Student: The target is a YCII-related domain-containing protein from Alphaproteobacteria: MLFVIYGIDKPDSPIRNRLIDQHRAHMDAGPIPVVASGPLMDDQGEQMVGSIIIVDCENRRTVDQVMVDEPFNVAGLYESLTINRWHQRVGKTWGASRKRVSVKLA

The starting antibody Fv, with heavy (HC) and light (LC) chains each numbered sequentially, is: VH: EVQLVESGGGLVQPGKSLKLSCEASGFTFSRYEMHWVRQAPGRGLESVAYISPSGSSTKYADAVKGRFTVSRDNAKNLLFLQMNILKSEDTAMYYCARQFGSLDYWGQGTMVTVSS VL: DIQMTQSPSSLPASLGDRVTINCQASQDIIILLNWYQQKPGKAPKLLIYYANRLADGVPSRFSGSGSGRDSSFTISSLESEDIGSYYCQQSFDAPLTFGPGTKLEIK

Modelled complex:
């Protein structure tokens, strides 16, 4: 089961830069595997304006508990943070794209 | 339930080596950062070593750099601390602790005594 | 490494007193400051995480506050079971360093 965590930063917050390592450590650890994640960018690709994180978890309550204590969220980075169940219709899912081994390269 | 059980402590002579183990159960061990924390008799808590979930990143307190090595076996749910060139100031209770933000679960410790 | 200081080092107090322990980090750690209780002969127990959040099962007489470099820990009304040592600890960067501790005693 997949959930999308979608956060929009408060404008001009220093929190993302100051806590990026702690954020990554939190999301890369613990009970919910991250399938894909990265910053949302402005249209020029120059500034980070939010986060999108896709996790593989069997229930929303576990996702909510992890995000209650997530460093960006705790420190007040986000203007808004939403979590929705996501049904992937297109593209490769968690694990498949990360386990690609190309023996045909050379 | 989360459990952490340390073992391998004992009496050793200065300059010798000792290897501590911590067995984890009740959680997906490979998903968590792990720590060794020690406490000399009558003294405060002192961080000793850190290891990332995969084991790819480690960090040490200055007092043990170059002498101690933390490692983990995620297939067996084991955390290790190899202690080389032991000194009398290494005498302490050694705790294994799980990190998720804070150090949320601790073992009961294993005692290491370094004495001639 | 981030160095932590803590005051007082020893704190004699009477039952029912309001008790405050202070902690300072050598750099800005935002809100990534935790408090642990250690009773004699026992492993440490998490009380407060992220400056002011109570760990599960911890009585409401315990609280924390602060951010940046300075944090404090308060027991609103001291009970006999609160005797022990208290440690602050930063979780900003490994190695996760502790304050030197405060020994709380009933006078």
């Amino acid at each position: 089961m997949l959930f999308v965590i979608y956060g929009i930063d408060k404008p001009d917050s220093p929190i993302r830069n100051r806590l990026i390592d702690q954020h990554r450590a939190h999301m890369d650890a613990g009970p919910i595997p991250v399938v894909a994640s990265g910053p949302l960018m402005d249209d020029q690709g120059e500034q980070m304006v939010g986060s999108i994180i896709i996790v593989d978890c069997e229930n929303r309550r576990t996702v909510d508990q992890v995000m209650v204590d997530e460093p960006f969220n705790v420190a007040g980075l986000y203007e808004s943070l939403t979590i929705n169940r996501w049904h992937q219709r297109v593209g490769k899912t968690w694990g498949a794209s990360r386990k690609r081994v190309s023996v045909k390269l050379a | 339930e989360v459990q952490l059980v340390e073992s391998g402590g004992g009496l050793v002579q200065p300059g010798k080596s000792l290897k501590l183990s911590c067995e984890a159960s009740g959680f997906t061990f490979s998903r968590y950062e792990m720590h060794w924390v020690r406490q000399a008799p009558g003294r405060g808590l002192e961080s000793v070593a850190y290891i990332s979930p995969s084991g790819s990143s480690t960090k040490y307190a200055d007092a043990v750099k170059g002498r101690f090595t933390v490692s983990r076996d995620n297939a067996k749910n084991l955390l290790f601390l190899q202690m080389n060139i032991l000194k009398s100031e290494d005498t302490a209770m050694y705790y294994c602790a799980r990190q998720f933000g804070s150090l949320d679960y601790w073992g009961q410790g294993t005692m290491v005594t370094v004495s001639s | 490494d981030i160095q932590m200081t803590q005051s007082p080092s020893s704190l004699p107090a009477s039952l029912g007193d309001r008790v405050t322990i202070n902690c300072q980090a050598s750099q800005d750690i935002i809100i990534l400051l935790n408090w642990y209780q250690q009773k004699p002969g026992k492993a440490p127990k998490l009380l407060i995480y992220y400056a002011n959040r109570l760990a599960d099962g911890v009585p409401s007489r315990f609280s924390g506050s602060g951010s940046g470099r300075d944090s404090s820990f308060t027991i609103s009304s001291l009970e006999s079971e609160d005797i022990g040592s208290y440690y602050c600890q930063q979780s900003f960067d490994a190695p996760l360093t502790f304050g030197p501790g405060t020994k709380l005693e009933i006078k």

Tutor: All structures here are modelled, so every effect on binding is a prediction rather than a measurement.

Student: What happens with HC R31H and Y32R?

Tutor: This design scores far below the start and has no reliable pose. In CDR-H1, Arg31 originally hydrogen-bonds to the backbone of target Ala29, Gly30 and Ile32, while Tyr32 rests on Gly30. Histidine may lack arginine's reach, but the two replacements can't be judged separately.

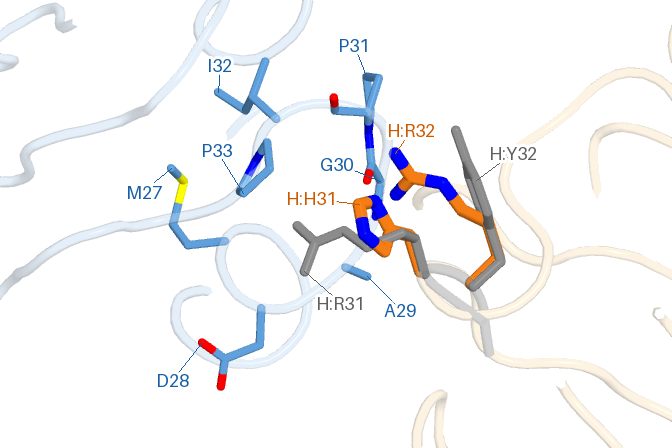
HC R31H and Y32R overlaid on the earlier pose near target Ala29 and Gly30, with old side chains gray, new ones orange and target residues blue. Each close-up shows one of several predicted models, with close polar atoms joined by dashes; the description keeps to bonds found in a majority of the models.

Student: And HC E33I and S52N with LC S91T?

Tutor: That scores above the start, so all three are kept. HC Glu33 only grazes target Ala25, whereas isoleucine packs against Asp21, Gln22 and Ala25, plausibly helped by removing a negative charge near Asp21. HC Asn52 brushes Asp21, and the LC Thr91 backbone hydrogen-bonds to Gln22.

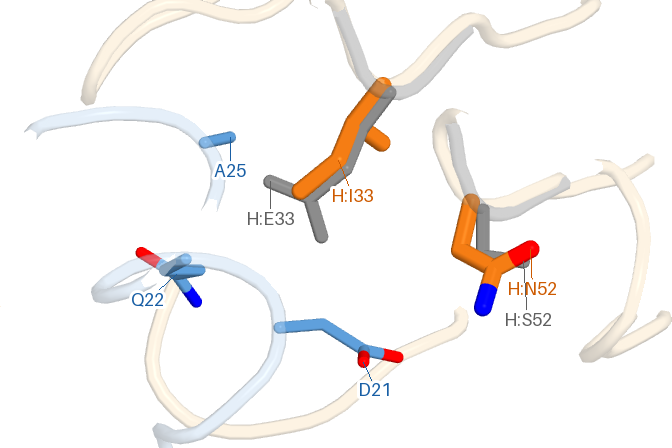
HC E33I and S52N by target Asp21, Gln22 and Ala25, with the old binder overlaid on the new pose.

Student: How about HC Y32G and I33V with LC L32F and Y49W?

Tutor: They score far below the best design so far, with no dependable pose. The HC replacements trim side chains lying against target Ala29 and Asp21. The LC replacements add bulk by Leu19 and remove the hydroxyl available to Asp69. Either gaps or crowding could be responsible.

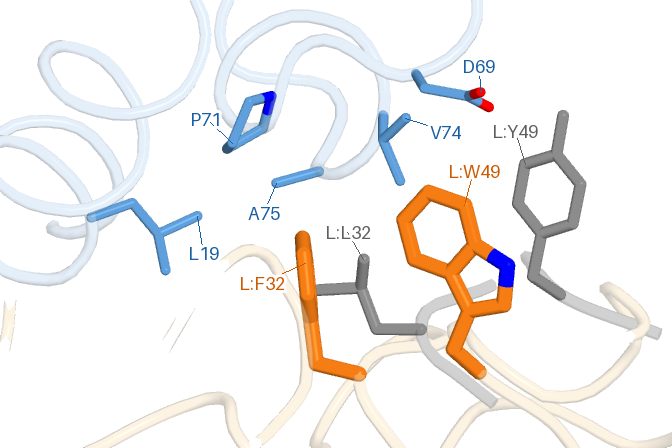
LC L32F and Y49W near target Leu19, Asp69 and Val74.

Student: What does LC I30A do alone?

Tutor: It scores above the best design so far and is carried forward. The smaller CDR-L1 side chain still touches target Ala75, LC Leu32 now reaches Ala75 too, and HC Gln99 gains a hydrogen bond to Gln22. Less bulk may let the antibody settle closer.

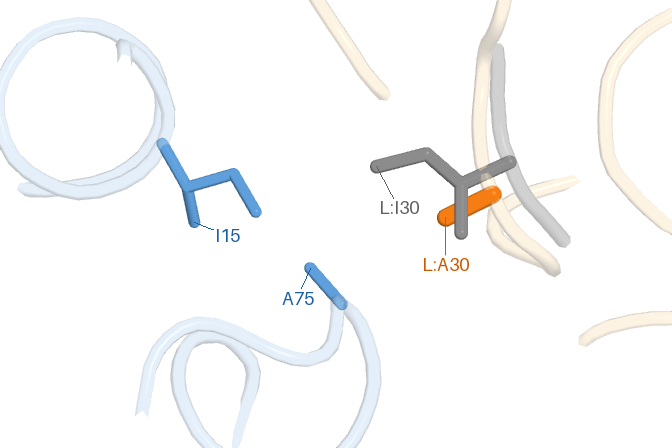
LC I30A beside target Ile15 and Ala75.

Student: What about HC R31K and S102G with LC I31K and A51V?

Tutor: Together they score above the best design so far and replace it. The contacts don't explain why: HC Lys31 lies against target Ala29 as arginine does, LC Lys31 loses most of its contact with Val74, and the other two make no lasting contact.

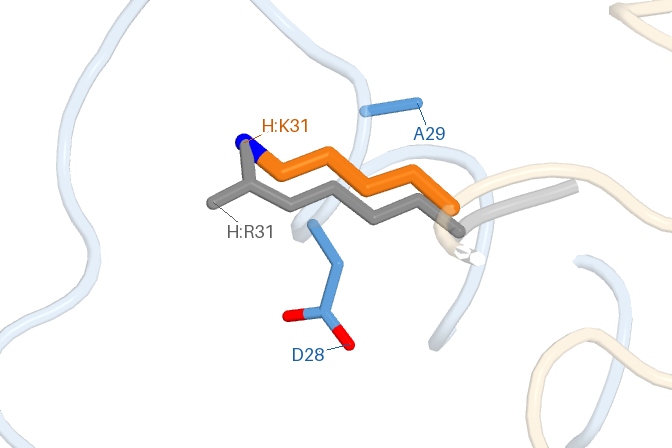
HC R31K beside target Asp28 and Ala29.

Student: And LC A94S?

Tutor: It scores far below the best design so far, and its pose is uncertain. Ala94, in CDR-L3, has no consistent target contact to lose, so any effect is presumably indirect.

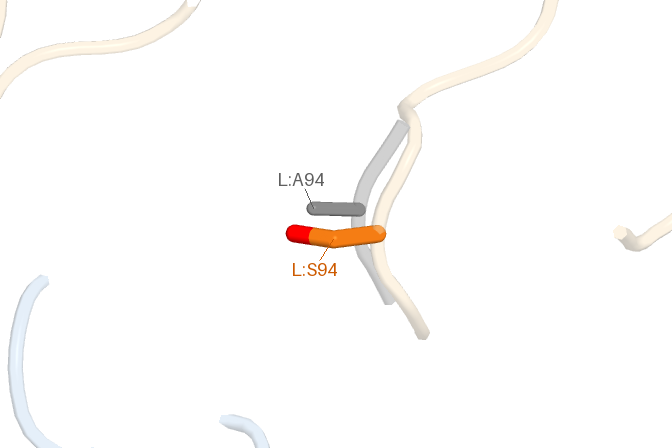
LC A94S overlaid on the earlier pose, with no target residue close enough to show.

Student: How do LC K31V, R53F and T91L fare?

Tutor: Below the best design so far. Val31 packs against target Val74, and Phe53 against Val68, Asp69 and Val74. However, phenylalanine can't supply Arg53's salt bridge to Asp69 or its hydrogen bond to the Val68 backbone. Bonds from LC Thr91 and HC Gln99 to Gln22, and HC Tyr50 to Asp21, also disappear. Extra packing apparently doesn't repay those losses.

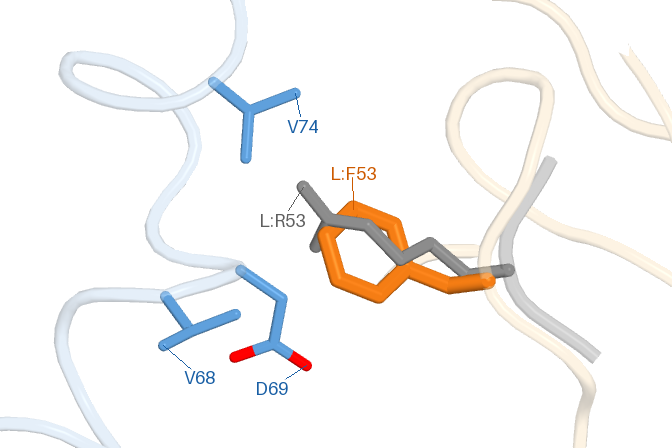
LC R53F against target Val68, Asp69 and Val74.

Student: What of HC F100M with LC Y49S and R53Y?

Tutor: The result scores far below the best design so far, with no trustworthy pose. CDR-H3 loses the ring lying against target His26 and Ala29, and both LC replacements remove partners of Asp69. Disturbing two patches at once may be too much.

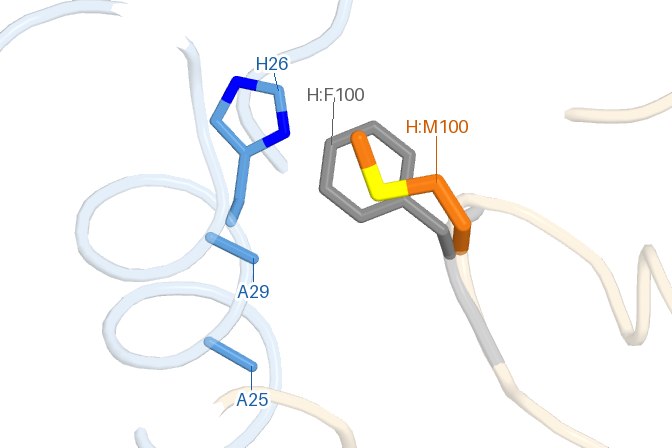
HC F100M overlaid on the earlier pose near target Ala25, His26 and Ala29.

Student: And HC N52S with LC Y49L?

Tutor: That scores about level with the best design so far, which stays. HC Ser52 only skims target Asp21, and leucine at LC framework position 49 gives up tyrosine's hydrogen bond to Asp69. A new bond from HC Lys31 to the Asp28 backbone may compensate.

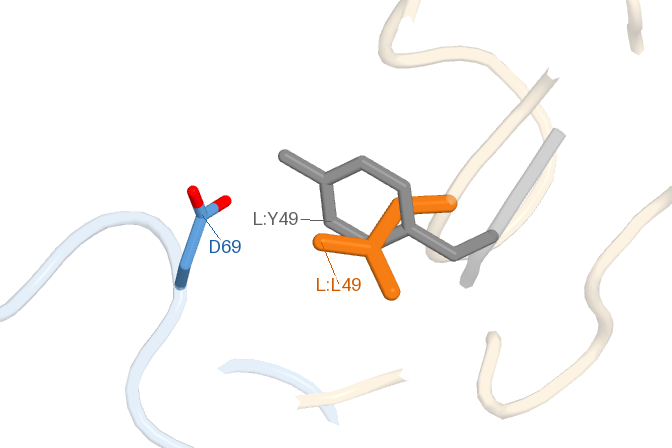
LC Y49L beside target Asp69.

Student: What about HC K31Q with LC A30L, L32Y and Y49F?

Tutor: Far below the best design so far, and no convincing pose emerges. HC Gln31 removes a charge beside target Ala29, and LC Phe49 lacks a hydroxyl for Asp69. LC Leu30 and Tyr32 both add bulk near Ala75, so crowding is plausible, though unproven.

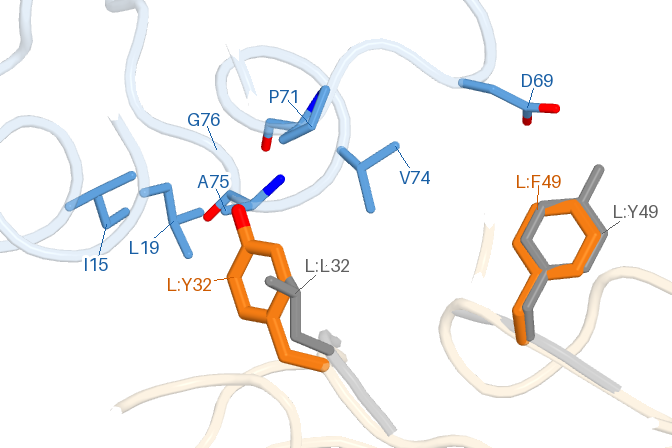
LC L32Y and Y49F overlaid on the earlier pose near target Leu19, Asp69 and Ala75.

Student: How does HC S57G do?

Tutor: It scores far below the best design so far. Only a glancing contact with target Asp21 is lost, too little to explain that. Glycine might make CDR-H2 too flexible.

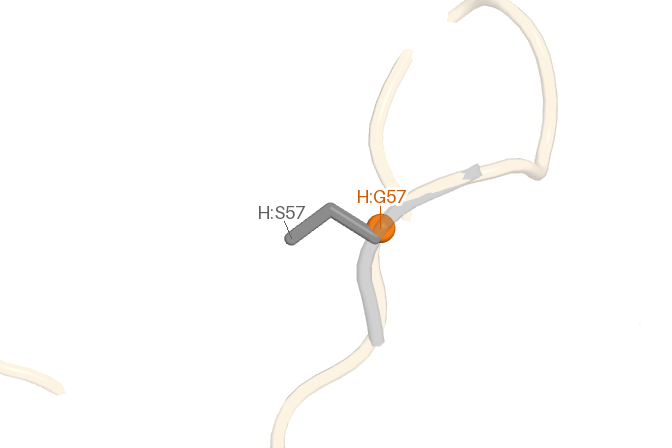
HC S57G, with the old binder overlaid on the new pose and no target residue close enough to show.

Student: And HC I33V with LC A30D?

Tutor: This pair scores far below the best design so far, leaving the pose unresolved. Valine offers less surface to target Asp21, Gln22 and Ala25, while aspartate puts a charge where alanine touches nonpolar Ala75. Either could hurt.

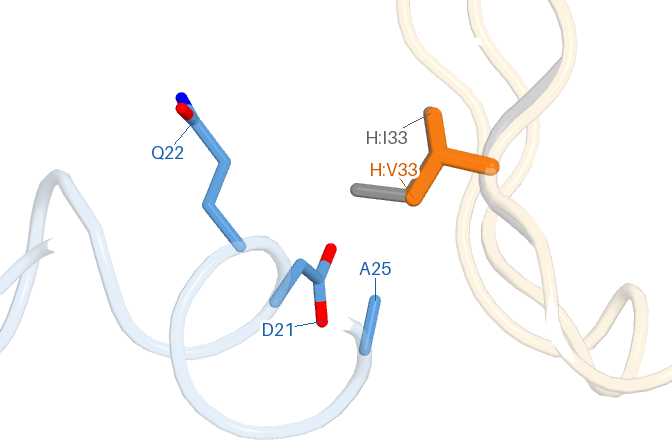
HC I33V overlaid on the earlier pose by target Asp21, Gln22 and Ala25.

Student: What does LC Y49R do?

Tutor: It roughly ties the best design so far and isn't kept. Arginine exchanges tyrosine's hydrogen bond and packing with target Asp69 for a salt bridge, apparently an even trade.

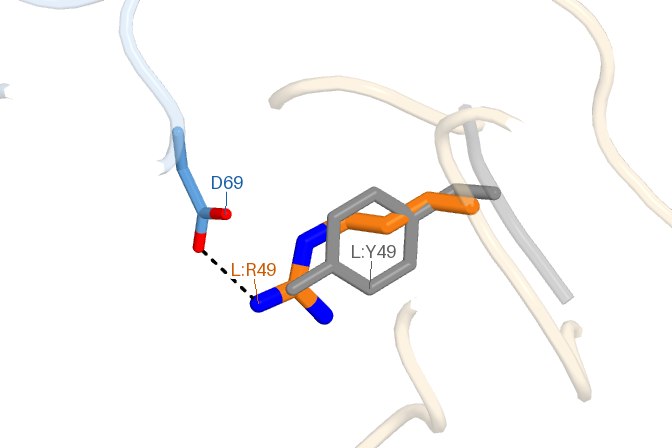
LC Y49R beside target Asp69.

Student: And HC K31R with I33E?

Tutor: Restoring these starting residues scores far below the best design so far, without a reliable pose. Arginine keeps the charge near target Ala29, but glutamate replaces isoleucine's packing with a negative charge near Asp21. That makes I33E the likelier cause, though it isn't tested alone.

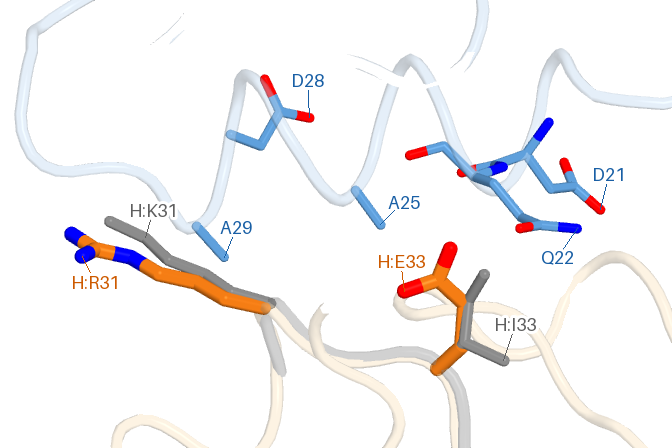
HC I33E and K31R overlaid on the earlier pose near target Asp21, Ala25 and Ala29.

Student: What about HC S54D with LC L96T?

Tutor: This design scores above the best design so far, and both replacements stay. Neither position, in CDR-H2 or CDR-L3, steadily touches the target. HC Lys31 gains a hydrogen bond to the target Asp28 backbone, but it also does so in both level-scoring designs, so the gain is unexplained.

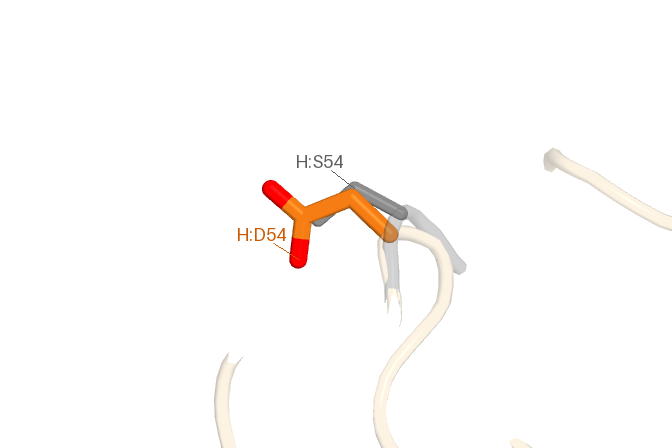
HC S54D, with no target residue close enough to show.

Student: And HC N52H with LC L32T, Y50D and R53H?

Tutor: They score far below the best design so far, and no pose is dependable. They replace HC Asn52, which hydrogen-bonds to target Asp21, and LC Leu32, which packs against Leu19 and Ala75. Near Asp69, LC Arg53's salt bridge is removed and Tyr50 becomes an acid, which probably repels it.

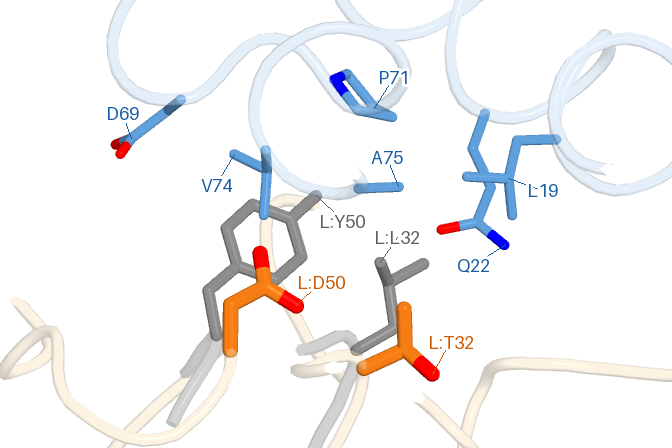
LC Y50D and L32T overlaid on the earlier pose near target Leu19, Asp69 and Val74.

Student: Which design is best overall?

Tutor: The one carrying HC R31K, E33I, S52N, S54D and S102G with LC I30A, I31K, A51V, S91T and L96T. It scores far above the start, with a confidently predicted interface: VH: EVQLVESGGGLVQPGKSLKLSCEASGFTFSKYIMHWVRQAPGRGLESVAYINPDGSSTKYADAVKGRFTVSRDNAKNLLFLQMNILKSEDTAMYYCARQFGGLDYWGQGTMVTVSS VL: DIQMTQSPSSLPASLGDRVTINCQASQDIAKLLNWYQQKPGKAPKLLIYYVNRLADGVPSRFSGSGSGRDSSFTISSLESEDIGSYYCQQTFDAPTTFGPGTKLEIK

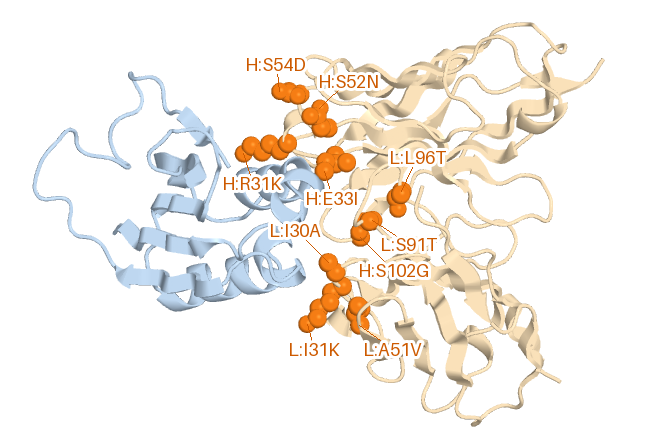
The final complex, with the target pale blue, the binder pale orange and side chains that differ from the start as orange spheres.

Student: So what does this target want from a binder?

Tutor: The predictions favor nonpolar packing combined with polar partners on two helical patches. On one, HC Ile33 covers target Asp21, Gln22 and Ala25, while aromatic HC Tyr32 and Phe100 meet Ala29. HC Tyr50 and Asn52 hydrogen-bond to Asp21, HC Gln99 and the LC Thr91 backbone to Gln22, and HC Lys31 to the Asp28 backbone. LC Phe92 and Asp93 give Arg18 packing and an opposite charge.

On the other, they favor a small residue at LC 30 beside Leu32 at target Ala75, LC Tyr50 against Val74, and LC Arg53 paired with Asp69. LC 49 is more forgiving, accepting arginine or, alongside HC N52S, leucine.

They argue against acids facing Asp21 or Asp69, added bulk near Ala75, shrinking HC Ile33 and replacing LC Arg53, although that evidence comes from combined replacements. HC S57G and LC A94S are each disfavored alone, so even positions with little target contact need care.